# An antibody Fv against a ribonuclease P protein

An exposed tryptophan on a helix is the landmark of this site on the ribonuclease P protein component from Microbacteriaceae. A second helix lies beside it and runs into a loop containing glycine and proline.

Target sequence: MLTRANRIIAGSDYRRVSRRGRRTAGKFAVVSVVSPSTAGVPRFGFIITRKIGGAVVRNRVRRRMKAIARSLVDQGMPARDVVVRALPAAVSADWASLHHEIEAAAMGSMK

Starting Fv, heavy and light variable domains: VH: EVQLVQSGAEVKKPGASVKVSCKASGYTFTDYSISWVRQAPGQRLEWMGYINLIYDIEKYNEKFTGRVTITRDTSASTAYMELSSLRSEDTAVYYCARRPFSYSSSSSYSLEYWGQGTLVTVSS VL: DIQMTQSPSSLSASVGDRVTITCRASQDIFKFLNWYQQKPGKAPKLLLYYASNLESGVPSRFSGSGSGTDYTLTISSLQPEDFATYFCQQLLSAPFTFGGGTKVEIK

Structure prediction before any mutation:
């Protein structure tokens, strides 16, 4: 479970990271990263629209992505702001593949 | 070939400190995290903490808060775990382990490697 | 803290037997689970990561399954070298807790 301190809450922060962040488009998600985080700790935000599916489906995708984010924070990531936009393929994503894609984008070098 | 070689067994009195070393070879030391795990006789494994060497981030099990410090010497490719204010229940084998993911390379899974273990005995 | 409960704590089996070991987490751990083998006097050896993925060099008689809170390790045909203690570990949330272990003894 991802704690409140590690969540992007403000709409302005979502827009800033989405617009200014280093973007990686994968099979399951588009990940935008800004480093360093203005909060001094790693933070994640999630964008899961109706294009993903109904409420049950969206909640399942959100829970999986939040669990991945919790694991990344707890296994040592730098203070970055990360916005993860789910793509339709995320609905049926193999769990290990989804985790791997998000980890690579969130934890990689910011060159 | 990847190796993690730990310092030798130690005997300590209650209240003392111990510092266990973990020398890495066969890979780029700073590309992986090093975790420390202990096992008291007949007991389960217990995660103590890690150091992420790329980003220099440490995290500790709160059970050991104030008593454990994990550090590194990059020029020697060596990680250290120091446990202070030792008690008899700290008698255990202490292991270092390299996590299987590299943060600096394309996110390919690699093998997990463990040190041979270091017995620390705390007796009065 | 996420509690990991393993069962059984010990078992005896013959060479060739199918062995199943269970690990239960106190909350959903989303398959963030490793299985380890440990022989007396040795460091643990990673067998399975992410609940079901085999570590390189681990024999295919080892397999893992499960989701949510309930996970299993299966040895399809027990071999003499499989005499060991087996541990699960959750990797979702620090502290990264281990199960109590299952000692597998050969009859």
């Amino acid at each position: 479970m991802l704690t409140r301190a590690n969540r992007i809450i403000a709409g302005s922060d979502y827009r800033r990271v989405s617009r200014r962040g280093r973007r990686t488009a994968g099979k399951f998600a588009v990940v935008s990263v800004v480093s360093p985080s203005t909060a001094g700790v790693p933070r994640f935000g999630f964008i899961i629209t109706r294009k993903i599916g109904g409420a049950v489906v969206r909640n399942r995708v959100r829970r999986r992505m939040k669990a991945i984010a919790r694991s990344l924070v707890d296994q040592g990531m730098p203070a970055r702001d990360v916005v993860v936009r789910a793509l339709p393929a995320a609905v049926s994503a193999d769990w290990a593949s989804l985790h791997h894609e998000i980890e690579a984008a969130a934890m990689g070098s910011m060159k | 070939e990847v190796q993690l070689v730990q310092s030798g067994a130690e005997v300590k009195k209650p209240g003392a400190s111990v510092k266990v070393s973990c020398k890495a070879s066969g890979y780029t030391f700073t590309d992986y995290s090093i975790s420390w795990v202990r096992q008291a006789p007949g007991q389960r494994l217990e995660w103590m903490g890690y150091i992420n060497l790329i980003y220099d981030i440490e995290k500790y099990n709160e059970k050991f808060t104030g008593r454990v410090t994990i550090t590194r010497d990059t020029s020697a490719s060596t990680a250290y775990m120091e446990l202070s204010s030792l008690r008899s229940e700290d008698t255990a084998v202490y292991y270092c382990a390299r996590r299987p993911f590299s943060y600096s390379s394309s996110s390919s899974y690699s093998l997990e490697y463990w040190g041979q273990g270091t017995l620390v005995t705390v007796s009065s | 803290d996420i509690q990991m409960t393993q069962s059984p704590s010990s078992l005896s089996a013959s060479v060739g037997d199918r062995v199943t070991i269970t690990c239960r987490a106190s909350q959903d751990i989303f398959k963030f689970l490793n299985w380890y083998q440990q022989k007396p006097g040795k460091a643990p050896k990673l067998l399975l990561y992410y609940a079901s993925n085999l570590e390189s060099g681990v024999p295919s008689r080892f397999s893992g399954s499960g989701s949510g809170t309930d996970y299993t390790l299966t040895i399809s045909s027990l071999q003499p070298e499989d005499f060991a203690t087996y541990f699960c570990q959750q990797l979702l949330s620090a502290p990264f807790t281990f199960g109590g272990g299952t000692k597998v003894e050969i009859k």

None of these binders has been made or assayed, so all structures and binding effects are predictions. Numbering is sequential along each chain. Residues marked heavy or light belong to the antibody, and each trial is compared with the parent, the best design up to that point.

## Target W95 and the D74–G76 turn

Predicted binding after heavy R99F and light F32I is reduced. Heavy R99 hydrogen-bonds to target Q75, whereas phenylalanine finds no lasting partner. Light F32, in CDR-L1, lies against target A67, I68, S71, W95 and H99, and isoleucine reaches only W95. Either loss could be responsible, and the parent stays.

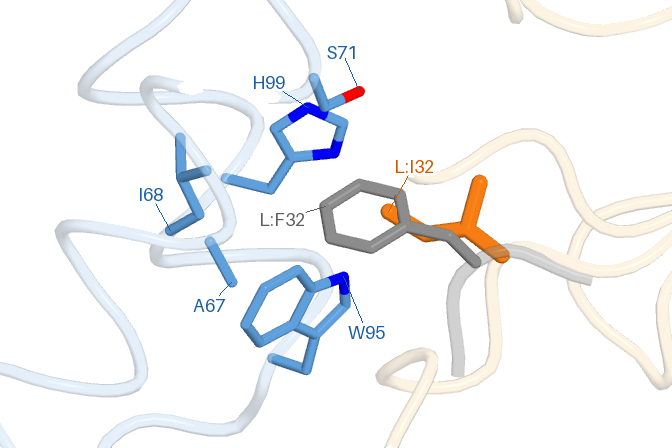
Light F32I beside target A67, I68, S71, W95 and H99, with the old side chain gray, the new one orange and target residues blue. Dashes in these pictures mark polar contacts in a single prediction; the description keeps to bonds found in a majority of the models.

Once heavy Y50F and Y55A are made in CDR-H2, the binder is expected to grip more loosely than the parent. Heavy F50 still covers target D74, Q75 and G76, but has no hydroxyl to bond with the D74 and G76 backbone. Heavy A55 keeps target P78 while giving up hydrogen bonds to R80 and the M107 backbone. Neither replacement is kept.

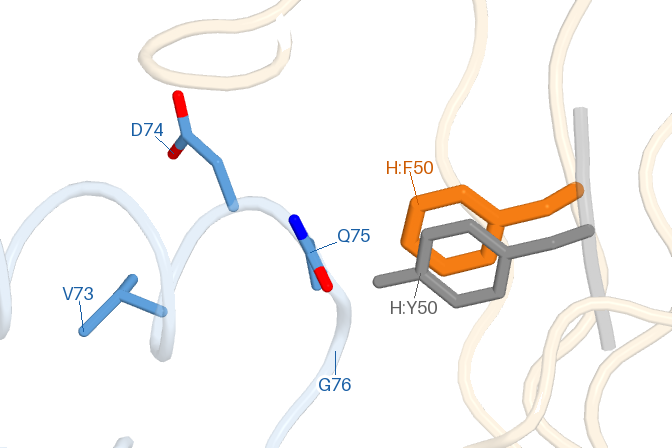
Heavy Y50F beside target V73, D74, Q75 and G76.

Modelled binding under heavy N52L and K59L is severely impaired, and the pair is dropped. In the parent, heavy N52 hydrogen-bonds to the target G76 backbone and heavy K59 rests against D74. Leucine suits neither an exposed backbone nor an acid, which may matter, but the variant has no reliable placement from which to tell.

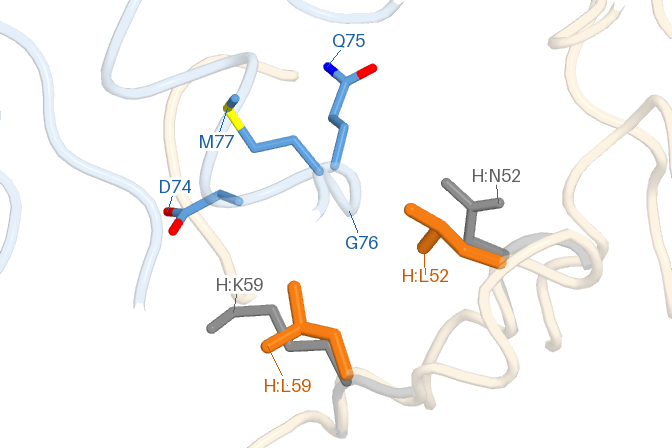
Heavy N52L and K59L, laid onto the parent's pose, near target D74, Q75, G76 and M77.

## The M107 edge and the R63 flank

The heavy Y103F change, in CDR-H3, is predicted to help binding. Tyrosine meets only target M107, while phenylalanine also lies against target E103 and A104. Shedding the hydroxyl may let the ring settle closer to the helix in this background. This design becomes the parent.

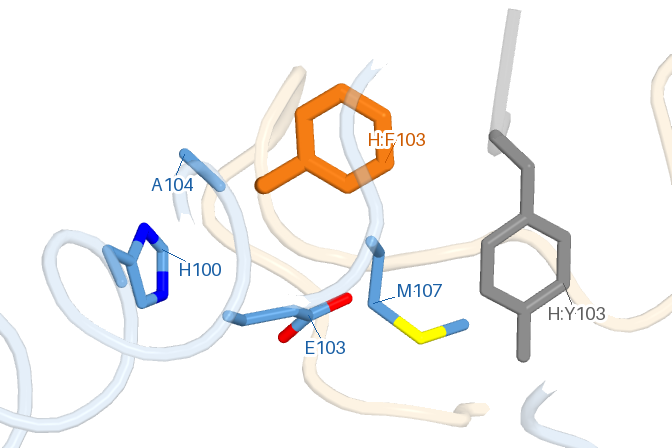
Heavy Y103F near target H100, E103, A104 and M107, with the old binder laid onto the new pose.

Computed binding after heavy Y50S and light F30D is greatly reduced. In the parent, heavy Y50 covers the target's D74–G76 turn, and light F30 lies across target R63, A67 and W95. Small polar residues would leave both surfaces less covered, though the variant's position is too uncertain to trace its contacts. Both are discarded.

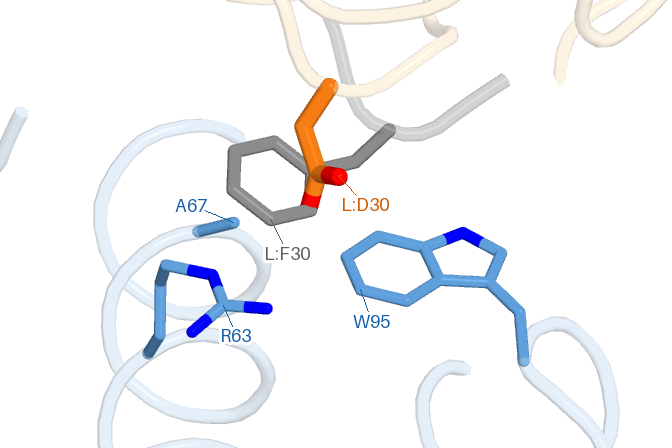
Light F30D with target R63, A67 and W95.

With light F30Y and F96L, the binder is predicted to hold the target far more loosely. Light Y30 retains target A67 and W95 but leaves R63, and the nearby salt bridge from light D28 to R63 disappears. In CDR-L3, light L96 loses the ring's contact with target D74 and Q75. Heavy Y55 also loses its bond to the target M107 backbone. A new salt bridge from heavy K59 to target D74 does not rescue the variant, and the parent stands.

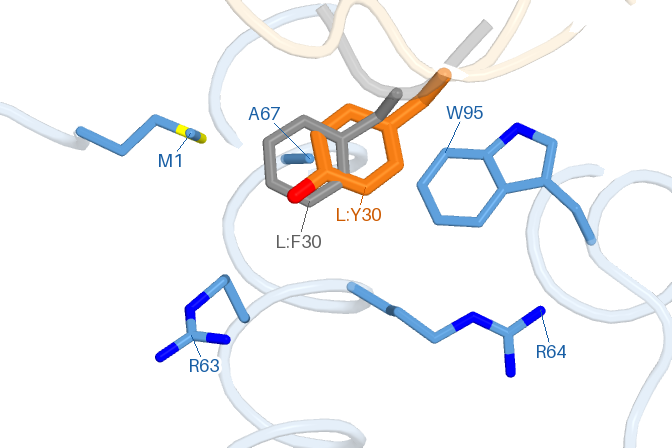
Light F30Y among target M1, R63, R64, A67 and W95.

## The A67–D74 helix face

Binding under heavy S105Q and light L92P is predicted to be impaired. Heavy S105 only grazes target H100, and glutamine makes no persistent contact. Light L92 sits against target A67, while proline merely brushes R70, S71 and D74. Neighbouring light S93 loses its hydrogen bond to target D74, perhaps because proline constrains CDR-L3. The pair is set aside.

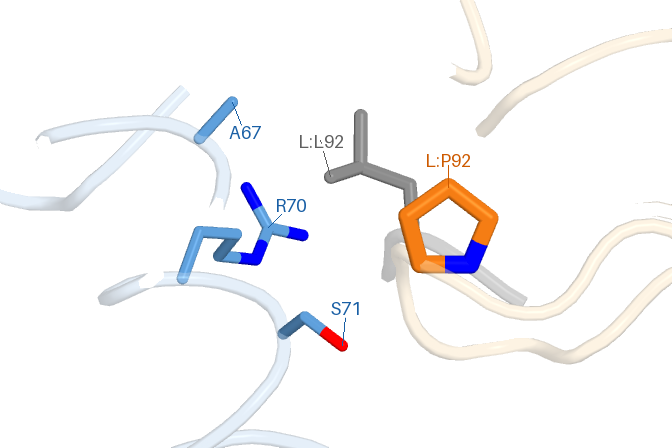
Light L92P beside target A67, R70 and S71.

Light Y50F together with L92D hurts modelled binding. Light Y50, in CDR-L2, touches target W95, A96 and H99 and hydrogen-bonds to W95 and H99, whereas phenylalanine keeps only a nonpolar contact with W95. Light D92 trades target A67 for a salt bridge to R70, while light S93 loses its bonds to R70 and D74. The new charge pair apparently cannot repay these losses, so the parent remains.

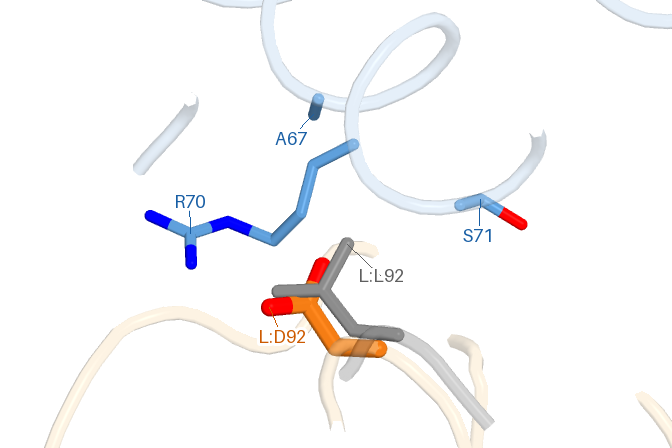
Light L92D beside target A67, R70 and S71.

## Between the helices and along the turn

Predicted binding after light K31F and F32Y is improved. Light K31 has no stable partner in the parent, while phenylalanine rests against target W95. Light Y32 preserves the ring's contacts with target I68, S71, W95 and H99, touches A67, and adds hydrogen bonds to S71, W95 and H99. Tyrosine plausibly suits a pocket that mixes nonpolar surface with polar groups, although the credit cannot be divided between the replacements. Both are carried forward.

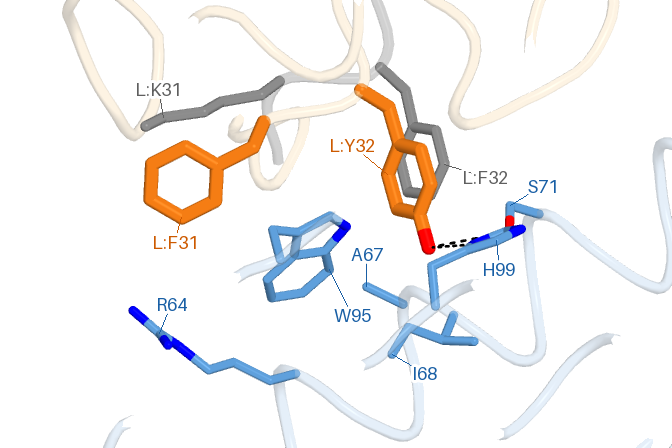
Light F32Y and K31F among target R64, A67, I68, S71, W95 and H99.

Once light L92F and F96Y are made, the binder is expected to grip about as tightly as the parent. Light F92 meets target A67 and R70 just as leucine does here. Light Y96 exchanges side-chain packing against target D74 for a hydrogen bond to its backbone. These look like even trades, and neither is adopted.

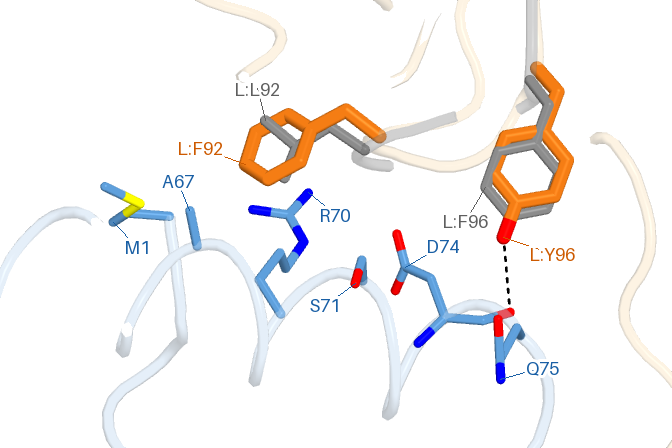
Light L92F and F96Y with target M1, A67, R70, S71, D74 and Q75.

Computed binding under heavy Y50N and F103Y is improved. Heavy N50 only skims target Q75, giving up tyrosine's hydrogen bonds and packing along the turn. Heavy 103 touches just target M107 with either ring in this background. These local contacts do not explain the gain. A small resettling of the Fv might, since heavy K59 now reaches target G76, light F30 reaches M1, and light Y50 bonds to H100. This becomes the parent, with tyrosine restored at heavy 103.

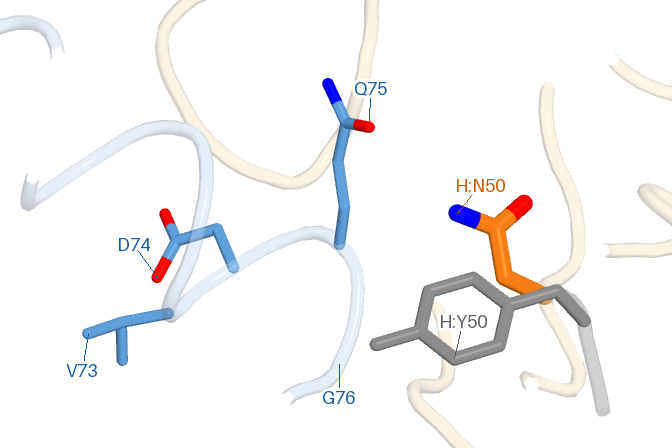
Heavy Y50N beside target V73, D74, Q75 and G76.

## The W95 pocket and the P78 loop

The light F31E and Y32M change is predicted to hurt binding badly. Light E31 still touches target W95, but puts a charge where a ring was. Light M32 reaches W95 and H99 without tyrosine's hydrogen bonds or its contact with I68 and S71. Light Y50 also lets go of target H100, and light S93 loses its bond to D74. Flexible side chains seem poor substitutes for these rings, and both are rejected.

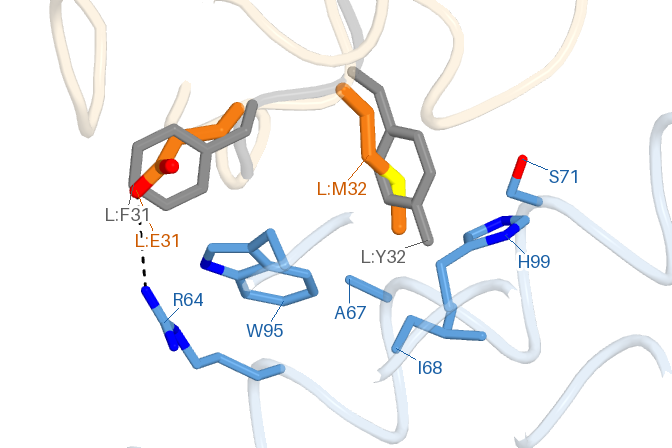
Light Y32M and F31E among target R64, A67, I68, S71, W95 and H99.

Modelled binding after heavy N50Y and light Y32E is reduced. Heavy Y50 regains its hold on the target's D74–G76 turn, but the contacts from heavy K59 to G76 and from light Y50 to H100 are weakened or lost. Light E32 hydrogen-bonds to target W95 and H99 yet leaves I68 and S71 uncovered. Polar bonds alone may not replace the ring, though heavy Y50 could share the blame. The parent is retained.

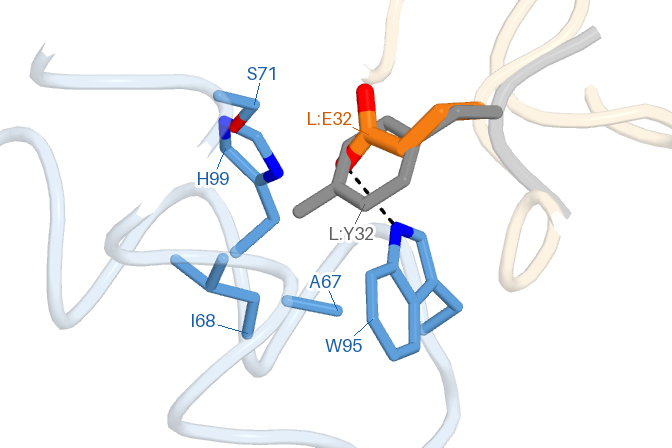
Light Y32E beside target A67, I68, S71, W95 and H99.

With heavy Y55N and K59Y, the binder is expected to grip far more loosely than the parent. Heavy Y55 lies against target P78 and M107 and bonds to R80 and the M107 and G108 backbone. Asparagine, probably too short to span that gap, only brushes P78. Heavy Y59 keeps target D74 but loses lysine's contact with G76 and its bond to the V73 backbone. Light Y32 loses its bond to target S71 as well. Neither replacement is carried forward.

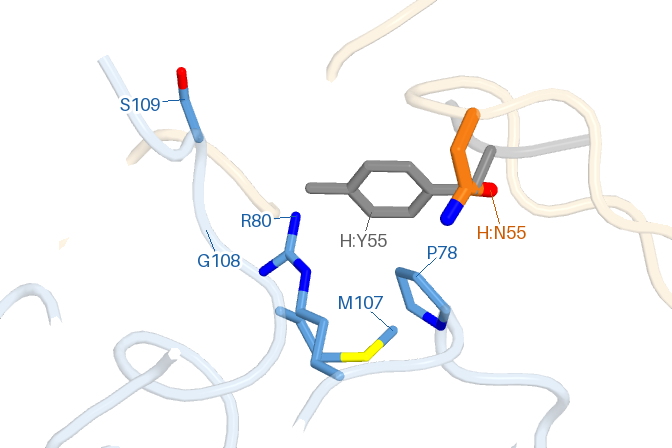
Heavy Y55N near target P78, R80, M107, G108 and S109.

## What the target wants

The best design combines heavy Y50N with light K31F and F32Y. It has a confidently modelled interface and is predicted to bind far better than the starting Fv.

Final sequence: VH: EVQLVQSGAEVKKPGASVKVSCKASGYTFTDYSISWVRQAPGQRLEWMGNINLIYDIEKYNEKFTGRVTITRDTSASTAYMELSSLRSEDTAVYYCARRPFSYSSSSSYSLEYWGQGTLVTVSS VL: DIQMTQSPSSLSASVGDRVTITCRASQDIFFYLNWYQQKPGKAPKLLLYYASNLESGVPSRFSGSGSGTDYTLTISSLQPEDFATYFCQQLLSAPFTFGGGTKVEIK

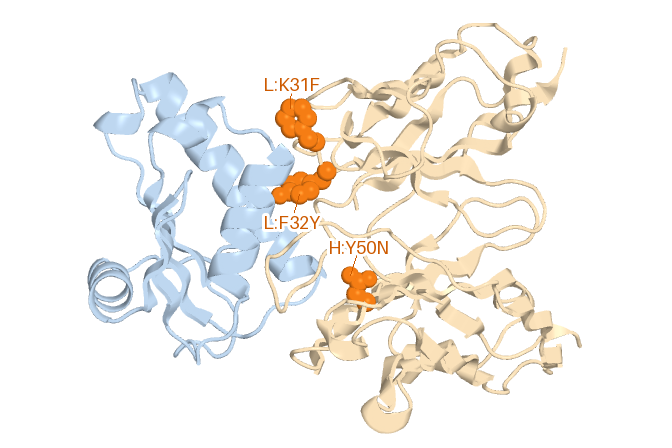
The final complex, with the target pale blue, the binder pale orange and side chains that differ from the start as orange spheres.

The predictions favor aromatic side chains around target W95: phenylalanine at light 30 and 31, and tyrosine at light 32 and 50, where hydroxyls can reach the pocket's polar groups. Alongside them, acidic light D28 pairs with target R63. Along the helix, light 92 appears to accept leucine or phenylalanine, light S93 bonds to target R70 and D74, and light 96 suits a ring.

At the target loop, the predictions favor polar heavy N52 and K59 for the exposed backbone, nonpolar heavy I57 against M77 and P78, and heavy Y55 reaching to R80 and M107. Heavy 103 offers M107 either phenylalanine or tyrosine. Heavy 50 depends on context, since the best design has asparagine there despite its sparse contacts.

The changes to avoid are nonaromatic residues at light 30 to 32, proline or aspartate at light 92, a short side chain at heavy 55, and leucines at heavy 52 and 59. All of these come from paired replacements, so the case against any single one is an inference.